Researcher: The target is a DUF86 domain-containing protein from Acetobacteraceae: MTRAPRDDVALLRDILKSAEAALRFAEGLDERAFLASELHQQAIIRAIGIVGEAAWRMTPGFKAAHADVPWQAMAGMRHRIVHDYADVDLDLVWRVVVHELPPLVSRLRPLVPRDESA

The starting binder is a nanobody: QVQLVESGGGLVQAGGSLRLSCAASGSSLSFYLIGWYRQAPGKQRDFLAVIIGEDDTSYADSVKGRFTISRDNAKNTAYLQMNSLKVEDTAVYYCAATPIRSGSGDYWGQGTQVTVSS

Folding the sequences together gives this model.
């Protein structure tokens, strides 16, 4: 049985940390507050980009071992929120944070090795 | 309550370099997201770069590879190193910060002029 490379474990931690950071930045905001703060917008967009890039970089073996995780949808997150000529769809960014990231975090947290990798 | 002061702007020839500084007072920058923006005459303010925590950075495509955001927590200062400057980089450059967990809006410096001559 193929063990996950250290890069896959590090990528998984990056995904979880970045998704949780996006949720943390959005906590206490409603959509109007999010749309009014350029720095929160950029911070959340960056976090989504990290989730997508890390998911794309996961090895096929790791993805196959955890096929219930939506790796392809995660990898496509940044491309979905950037529409047309590099325009960012802020309403879609907000919906990704509110609707897609919470179940993703719940699904990924059990996969992260505990303390031994600290 | 944080107050931001930009410095380091000026006149530079195309191909040259400048380093901008954003000195903070009244609060530690370690509790803030920090970004750089610019505004050319007659244009909207453009995002350039953001630094999250101590190591995570992100850049607008137009400046990626030429500009570097950094911070020095001991000096409570953020920086923007600008290399390979072009005439189209002429603008007023602004430092901005927002508390990481707040939807209370952004703090902005007053800006520093950068003029790139051909």
């Amino acid at each position: 049985m193929t063990r996950a490379p250290r890069d896959d474990v590090a990528l998984l931690r990056d995904i979880l940390k970045s998704a949780e950071a996006a949720l943390r930045f959005a906590e206490g905001l409603d959509e109007r507050a999010f749309l009014a703060s350029e720095l929160h917008q950029q911070a959340i967009i960056r976090a989504i980009g990290i989730v997508g890039e890390a998911a794309w970089r996961m090895t096929p073996g790791f993805k196959a071992a955890h096929a219930d995780v939506p790796w392809q949808a995660m990898a496509g997150m940044r491309h979905r929120i950037v529409h047309d000529y590099a325009d960012v769809d802020l309403d879609l960014v907000w919906r990704v944070v509110v609707h897609e990231l919470p179940p993703l975090v719940s699904r990924l947290r059990p996969l992260v090795p505990r303390d031994e990798s600290a | 309550q944080v107050q931001l002061v930009e410095s380091g702007g000026g006149l530079v020839q195309a191909g040259g370099s400048l380093r901008l500084s954003c000195a903070a007072s009244g609060s530690s920058l370690s509790f803030y997201l920090i970004g750089w923006y610019r505004q050319a005459p007659g244009k909207q303010r453009d995002f350039l770069a953001v630094i999250i925590g101590e190591d995570d950075t992100s850049y607008a495509d137009s400046v990626k590879g030429r500009f570097t955001i950094s911070r020095d927590n001991a000096k409570n200062t953020a920086y923007l190193q600008m290399n390979s400057l072009k005439v189209e980089d002429t603008a007023v450059y602004y430092c901005a910060a927002t508390p990481i967990r707040s939807g209370s809006g952004d703090y902005w410096g007053q800006g520093t002029q950068v003029t790139v001559s051909s």

How does it sit?

Modeller: Every structure and binding outcome here is computed, not measured. Numbering runs sequentially along each chain, not by an antibody scheme. The binder covers a mostly helical patch, with its L33, Y37, T98 and D106 around target L39, and its L33, I52 and I100 against target F25. Binder F47 rests on target Q42, and binder D56 pairs with target R46.

Researcher: In the binder's CDR3, T98 lies against target L39 and H40. Would you keep or drop T to A at position 98?

Modeller: Keep it; predicted binding improves, making this mutant the reference, the best design so far. A98 retains only the L39 contact. A small nonpolar side chain may fit more comfortably beside that leucine.

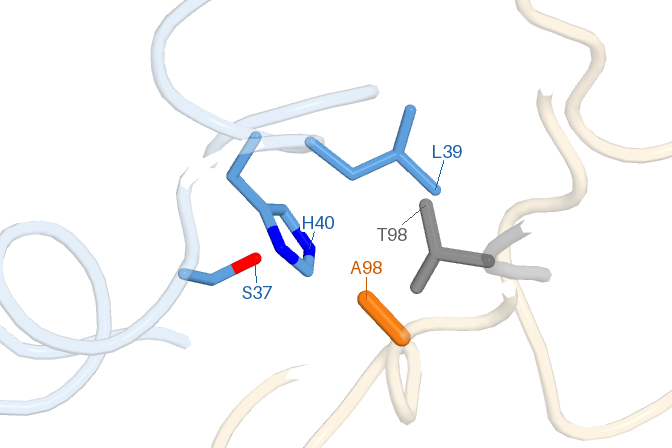
T to A at position 98 near target S37, L39 and H40, with the old side chain gray, the new orange and the target blue. Only one of the repeated predictions is pictured each time, with dashes for its possible hydrogen bonds; the text goes by what most predictions agree on, which may be fewer bonds.

Researcher: T57 in CDR2 has no consistent target contact. Suppose we introduce T to I at position 57?

Modeller: Probably little change in binding, so the reference stays. I57 finds no partner either. Binder R101 gains a salt bridge to target E27, without evident benefit.

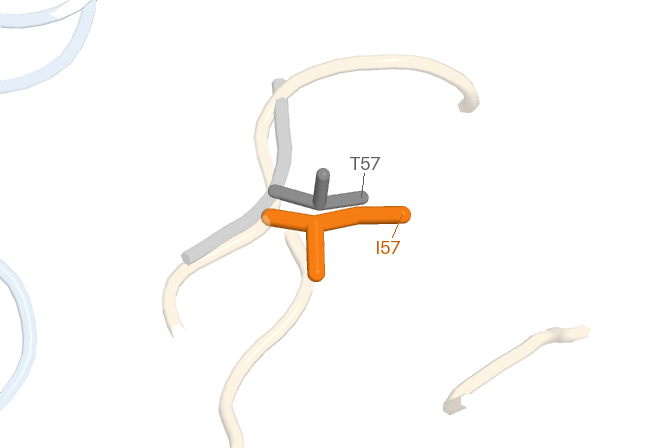
T to I at position 57, with no target residue close enough to draw.

Researcher: G53 in CDR2 has no regular partner, and R101 in CDR3 grazes target G28. Should I expect a boost from G to N at position 53 with R to K at position 101?

Modeller: Yes, a boost is likely, and both enter the reference. N53 stays unengaged, while K101 brushes target G28 and L29. These faint contacts don't explain the gain, and neither change can be credited alone.

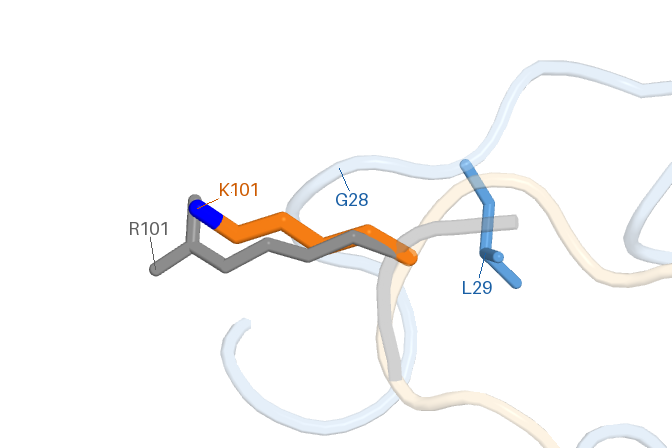
R to K at position 101, beside target G28 and L29.

Researcher: D106 in CDR3 hydrogen-bonds to target S37 and the backbone of E38 and L39. Does D to L at position 106 bind more or less avidly?

Modeller: Far less avidly, by prediction, and no reliable pose emerges. Leucine cannot accept hydrogen bonds through its side chain, so it probably removes an anchor.

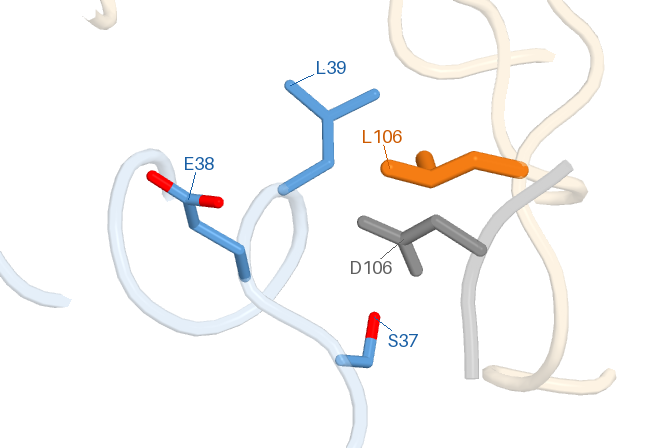
D to L at position 106, by target S37, E38 and L39.

Researcher: The backbone of P99 in CDR3 hydrogen-bonds to target H40. Say we make P to R at position 99: gain, loss or neither?

Modeller: No real change is predicted, and the reference stands. R99 only skims H40, while binder K101 settles against target E27. That hydrogen bond seems dispensable.

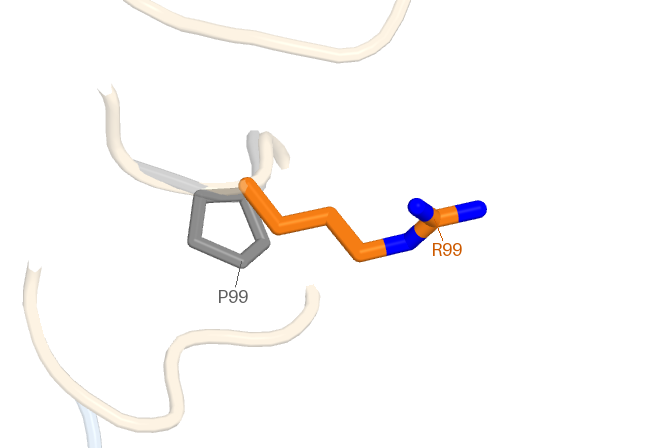
P to R at position 99, with no target residue within drawing range.

Researcher: Binder T57 now grazes target F25, and G105 in CDR3 grazes target A36. Could T to D at position 57 with G to A at position 105 cost some grip?

Modeller: Yes, the modelled grip loosens. D57 has no lasting contact, and A105 still just reaches A36. The loop may need glycine's flexibility, but the two effects aren't separated.

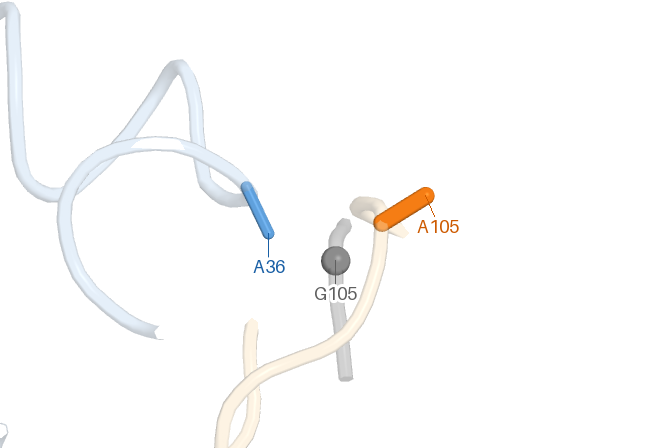
G to A at position 105, next to target A36.

Researcher: In the reference, D56 in CDR2 forms a salt bridge with target R24, and A97 in CDR3 lightly touches target L39. Keep or drop D to L at position 56 with A to D at position 97?

Modeller: Drop them; predicted binding suffers badly, with no dependable pose. Losing the charge pair or placing a charge near L39 could each be responsible.

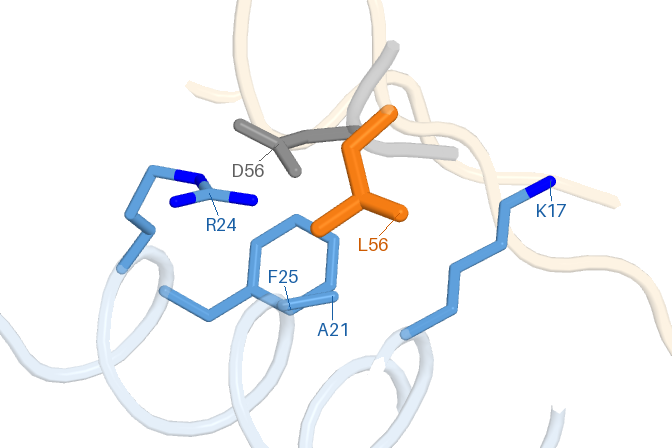
D to L at position 56, overlaid on the earlier design's pose, with target K17, A21, R24 and F25.

Researcher: Suppose we pair D to N at position 56, again the partner of target R24, with G to M at position 103, where CDR3 skims target A33?

Modeller: Binding would probably weaken greatly. N56 merely brushes target A21 and R24, and M103 has no stable contact. Asparagine has aspartate's shape without its charge, suggesting the charge matters, though methionine may also disturb the loop.

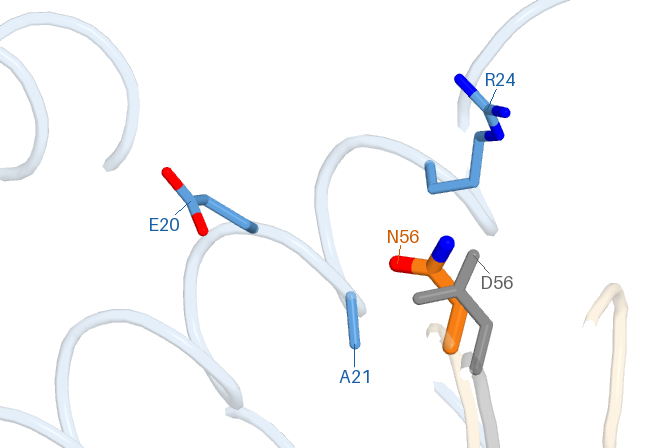
D to N at position 56, near target E20, A21 and R24.

Researcher: V50 in CDR2 nestles against target F25, L39 and A43, while binder D106 holds target residues 37 to 39. Should I expect a boost from V to I at position 50 with D to K at position 106?

Modeller: No, expect a steep decline. The pose shifts: I50 meets target L39 and Q42, K106 only grazes target A36 and E38, and binder D56 trades target R24 for R46. Lysine cannot accept aspartate's hydrogen bonds, a plausible cause, though isoleucine may contribute.

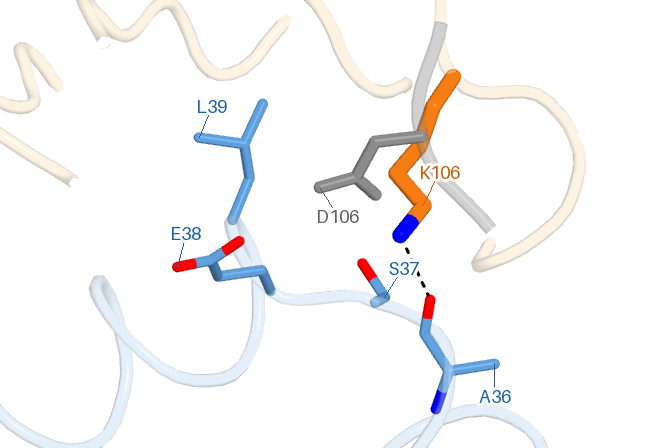
D to K at position 106, with target A36, S37, E38 and L39.

Researcher: I34 in CDR1 just reaches target L39, and binder K101 just reaches target G28 and L29. Does I to Y at position 34 with K to T at position 101 bind more or less avidly?

Modeller: Less avidly, the prediction says. Y34 still brushes L39, and T101 only G28. Such small differences leave the loss unexplained.

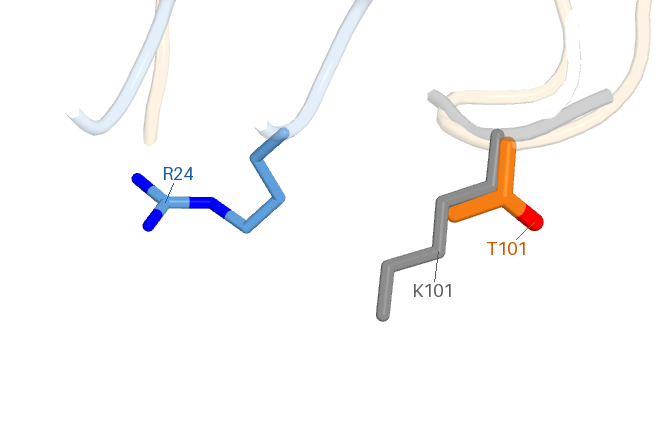
K to T at position 101, with the old binder overlaid on the new pose and target R24 drawn.

Researcher: Say we make only G to L at position 105, where the binder skims target A36. Gain, loss or neither?

Modeller: A predicted loss. L105 gets no better hold on A36, and new bonds from binder Y59 and D61 to target R46, and binder I100 to target H40, don't compensate. Glycine may let the loop position neighbouring D106.

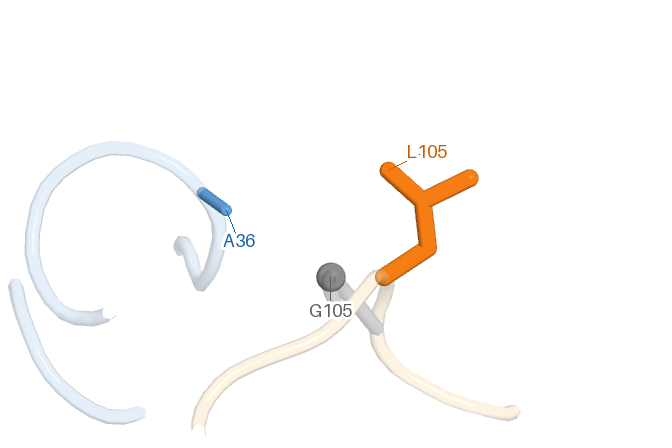
G to L at position 105, beside target A36.

Researcher: Binder A97 grazes target L39, and D106 bonds to target residues 37 to 39. Could A to N at position 97 with D to H at position 106 cost some grip?

Modeller: Yes, the computed grip loosens sharply. N97 still grazes L39, and H106 lies against the same stretch without hydrogen bonds. Binder R45 also loses its salt bridge to target E38. Contact alone apparently cannot replace those bonds, though N97 may share the blame.

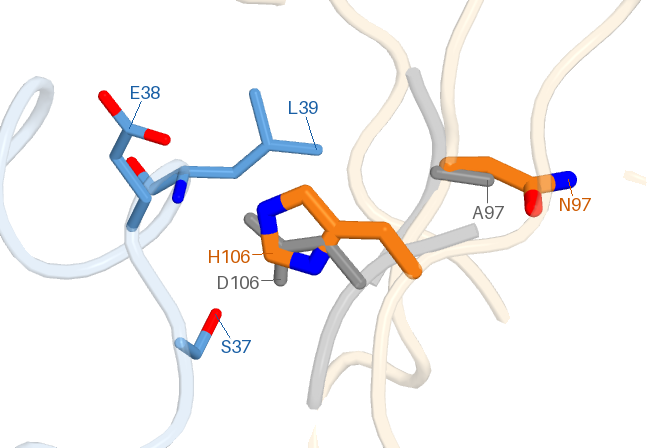
D to H at position 106 and A to N at position 97, near target S37, E38 and L39.

Researcher: In CDR3, A96 lightly touches target L39, as G105 does target A36. Keep or drop A to K at position 96 with G to L at position 105?

Modeller: Drop them; predicted binding suffers heavily, and no convincing pose remains. L105 alone does less harm, so lysine probably adds damage, perhaps through bulk and charge near L39.

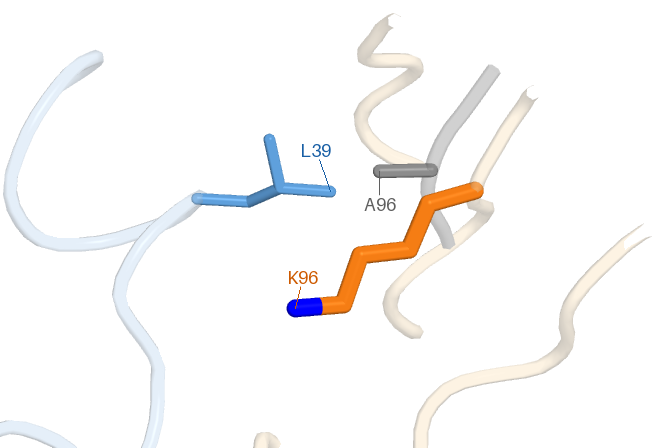
A to K at position 96, near target L39.

Researcher: Binder V50 sits against target F25, L39 and A43, and S58 in CDR2 brushes target A43 and R46. Suppose we introduce V to L at position 50 and S to F at position 58?

Modeller: Binding would probably weaken. L50 meets target Q42 and A43, and F58 leans on R46. Both larger replacements for valine lose F25, hinting at a snug fit, though neither appears alone.

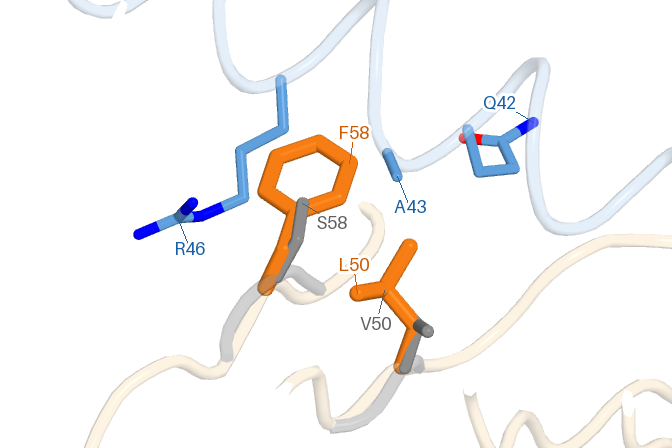
V to L at position 50 and S to F at position 58, with the old binder overlaid on the new pose, by target Q42, A43 and R46.

Researcher: I52 in CDR2 rests on target F25, and S104 in CDR3 has no steady partner. Should I expect a boost from I to N at position 52 with S to D at position 104?

Modeller: Yes, a boost is likely, and this mutant becomes the reference. N52 keeps F25, and D104 forms a salt bridge with target R32. Binder E54 now pairs with target R24, and binder D56 settles against target A21 and F25. The added charge pairs may explain the gain, but the changes share the credit.

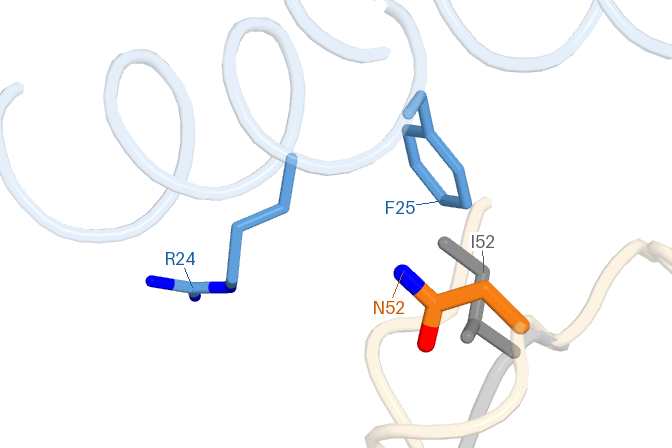
I to N at position 52, beside target R24 and F25.

Researcher: Binder P99 now skims target L29 and H40, and D106 retains its bonds to target residues 37 to 39. Does P to G at position 99 with D to E at position 106 bind more or less avidly?

Modeller: About equally avidly, by prediction, so the reference stays. G99 brushes H40. E106 keeps the backbone bonds to E38 and L39, which may be what matters most, but loses S37 and approaches E38's like charge. The links from binder S102 and D104 to target D30 and R32 also go.

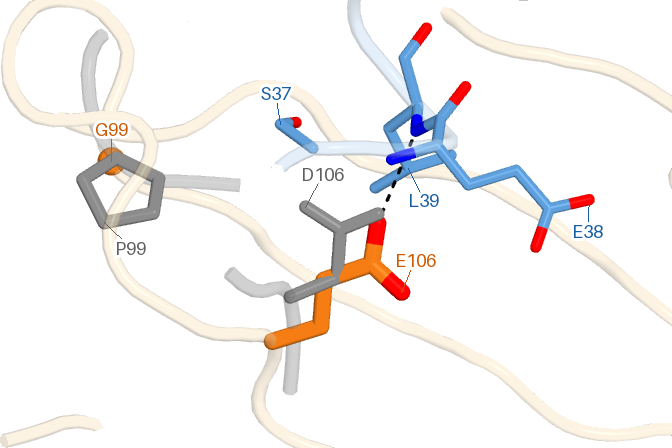
D to E at position 106 and P to G at position 99, with target S37, E38 and L39.

Researcher: Which design is best overall?

Modeller: The one carrying N52, N53, A98, K101 and D104, predicted to bind far better than the start, with a confidently modelled interface: QVQLVESGGGLVQAGGSLRLSCAASGSSLSFYLIGWYRQAPGKQRDFLAVINNEDDTSYADSVKGRFTISRDNAKNTAYLQMNSLKVEDTAVYYCAAAPIKSGDGDYWGQGTQVTVSS

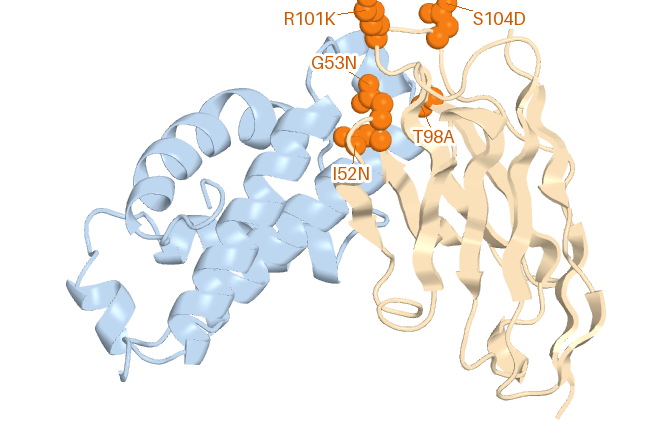
The final complex, target pale blue and binder pale orange, with side chains that differ from the start as orange spheres.

Researcher: What does this target want from a binder?

Modeller: The predictions favor a nonpolar centre over target F25 and L39, supplied by binder L33, Y37, F47, V50 and a small A98. They favor a carboxylate at binder position 106 to bond with the backbone of target E38 and L39. Around the rim, they favor opposite charges: binder E54 and D56 facing target R24, binder D104 facing target R32, and binder R45 facing target E38. Keep binder G105, and avoid losing the acid at 106. On evidence from paired changes only, also avoid neutralizing binder 56, enlarging 50, or putting larger polar side chains at 96 and 97.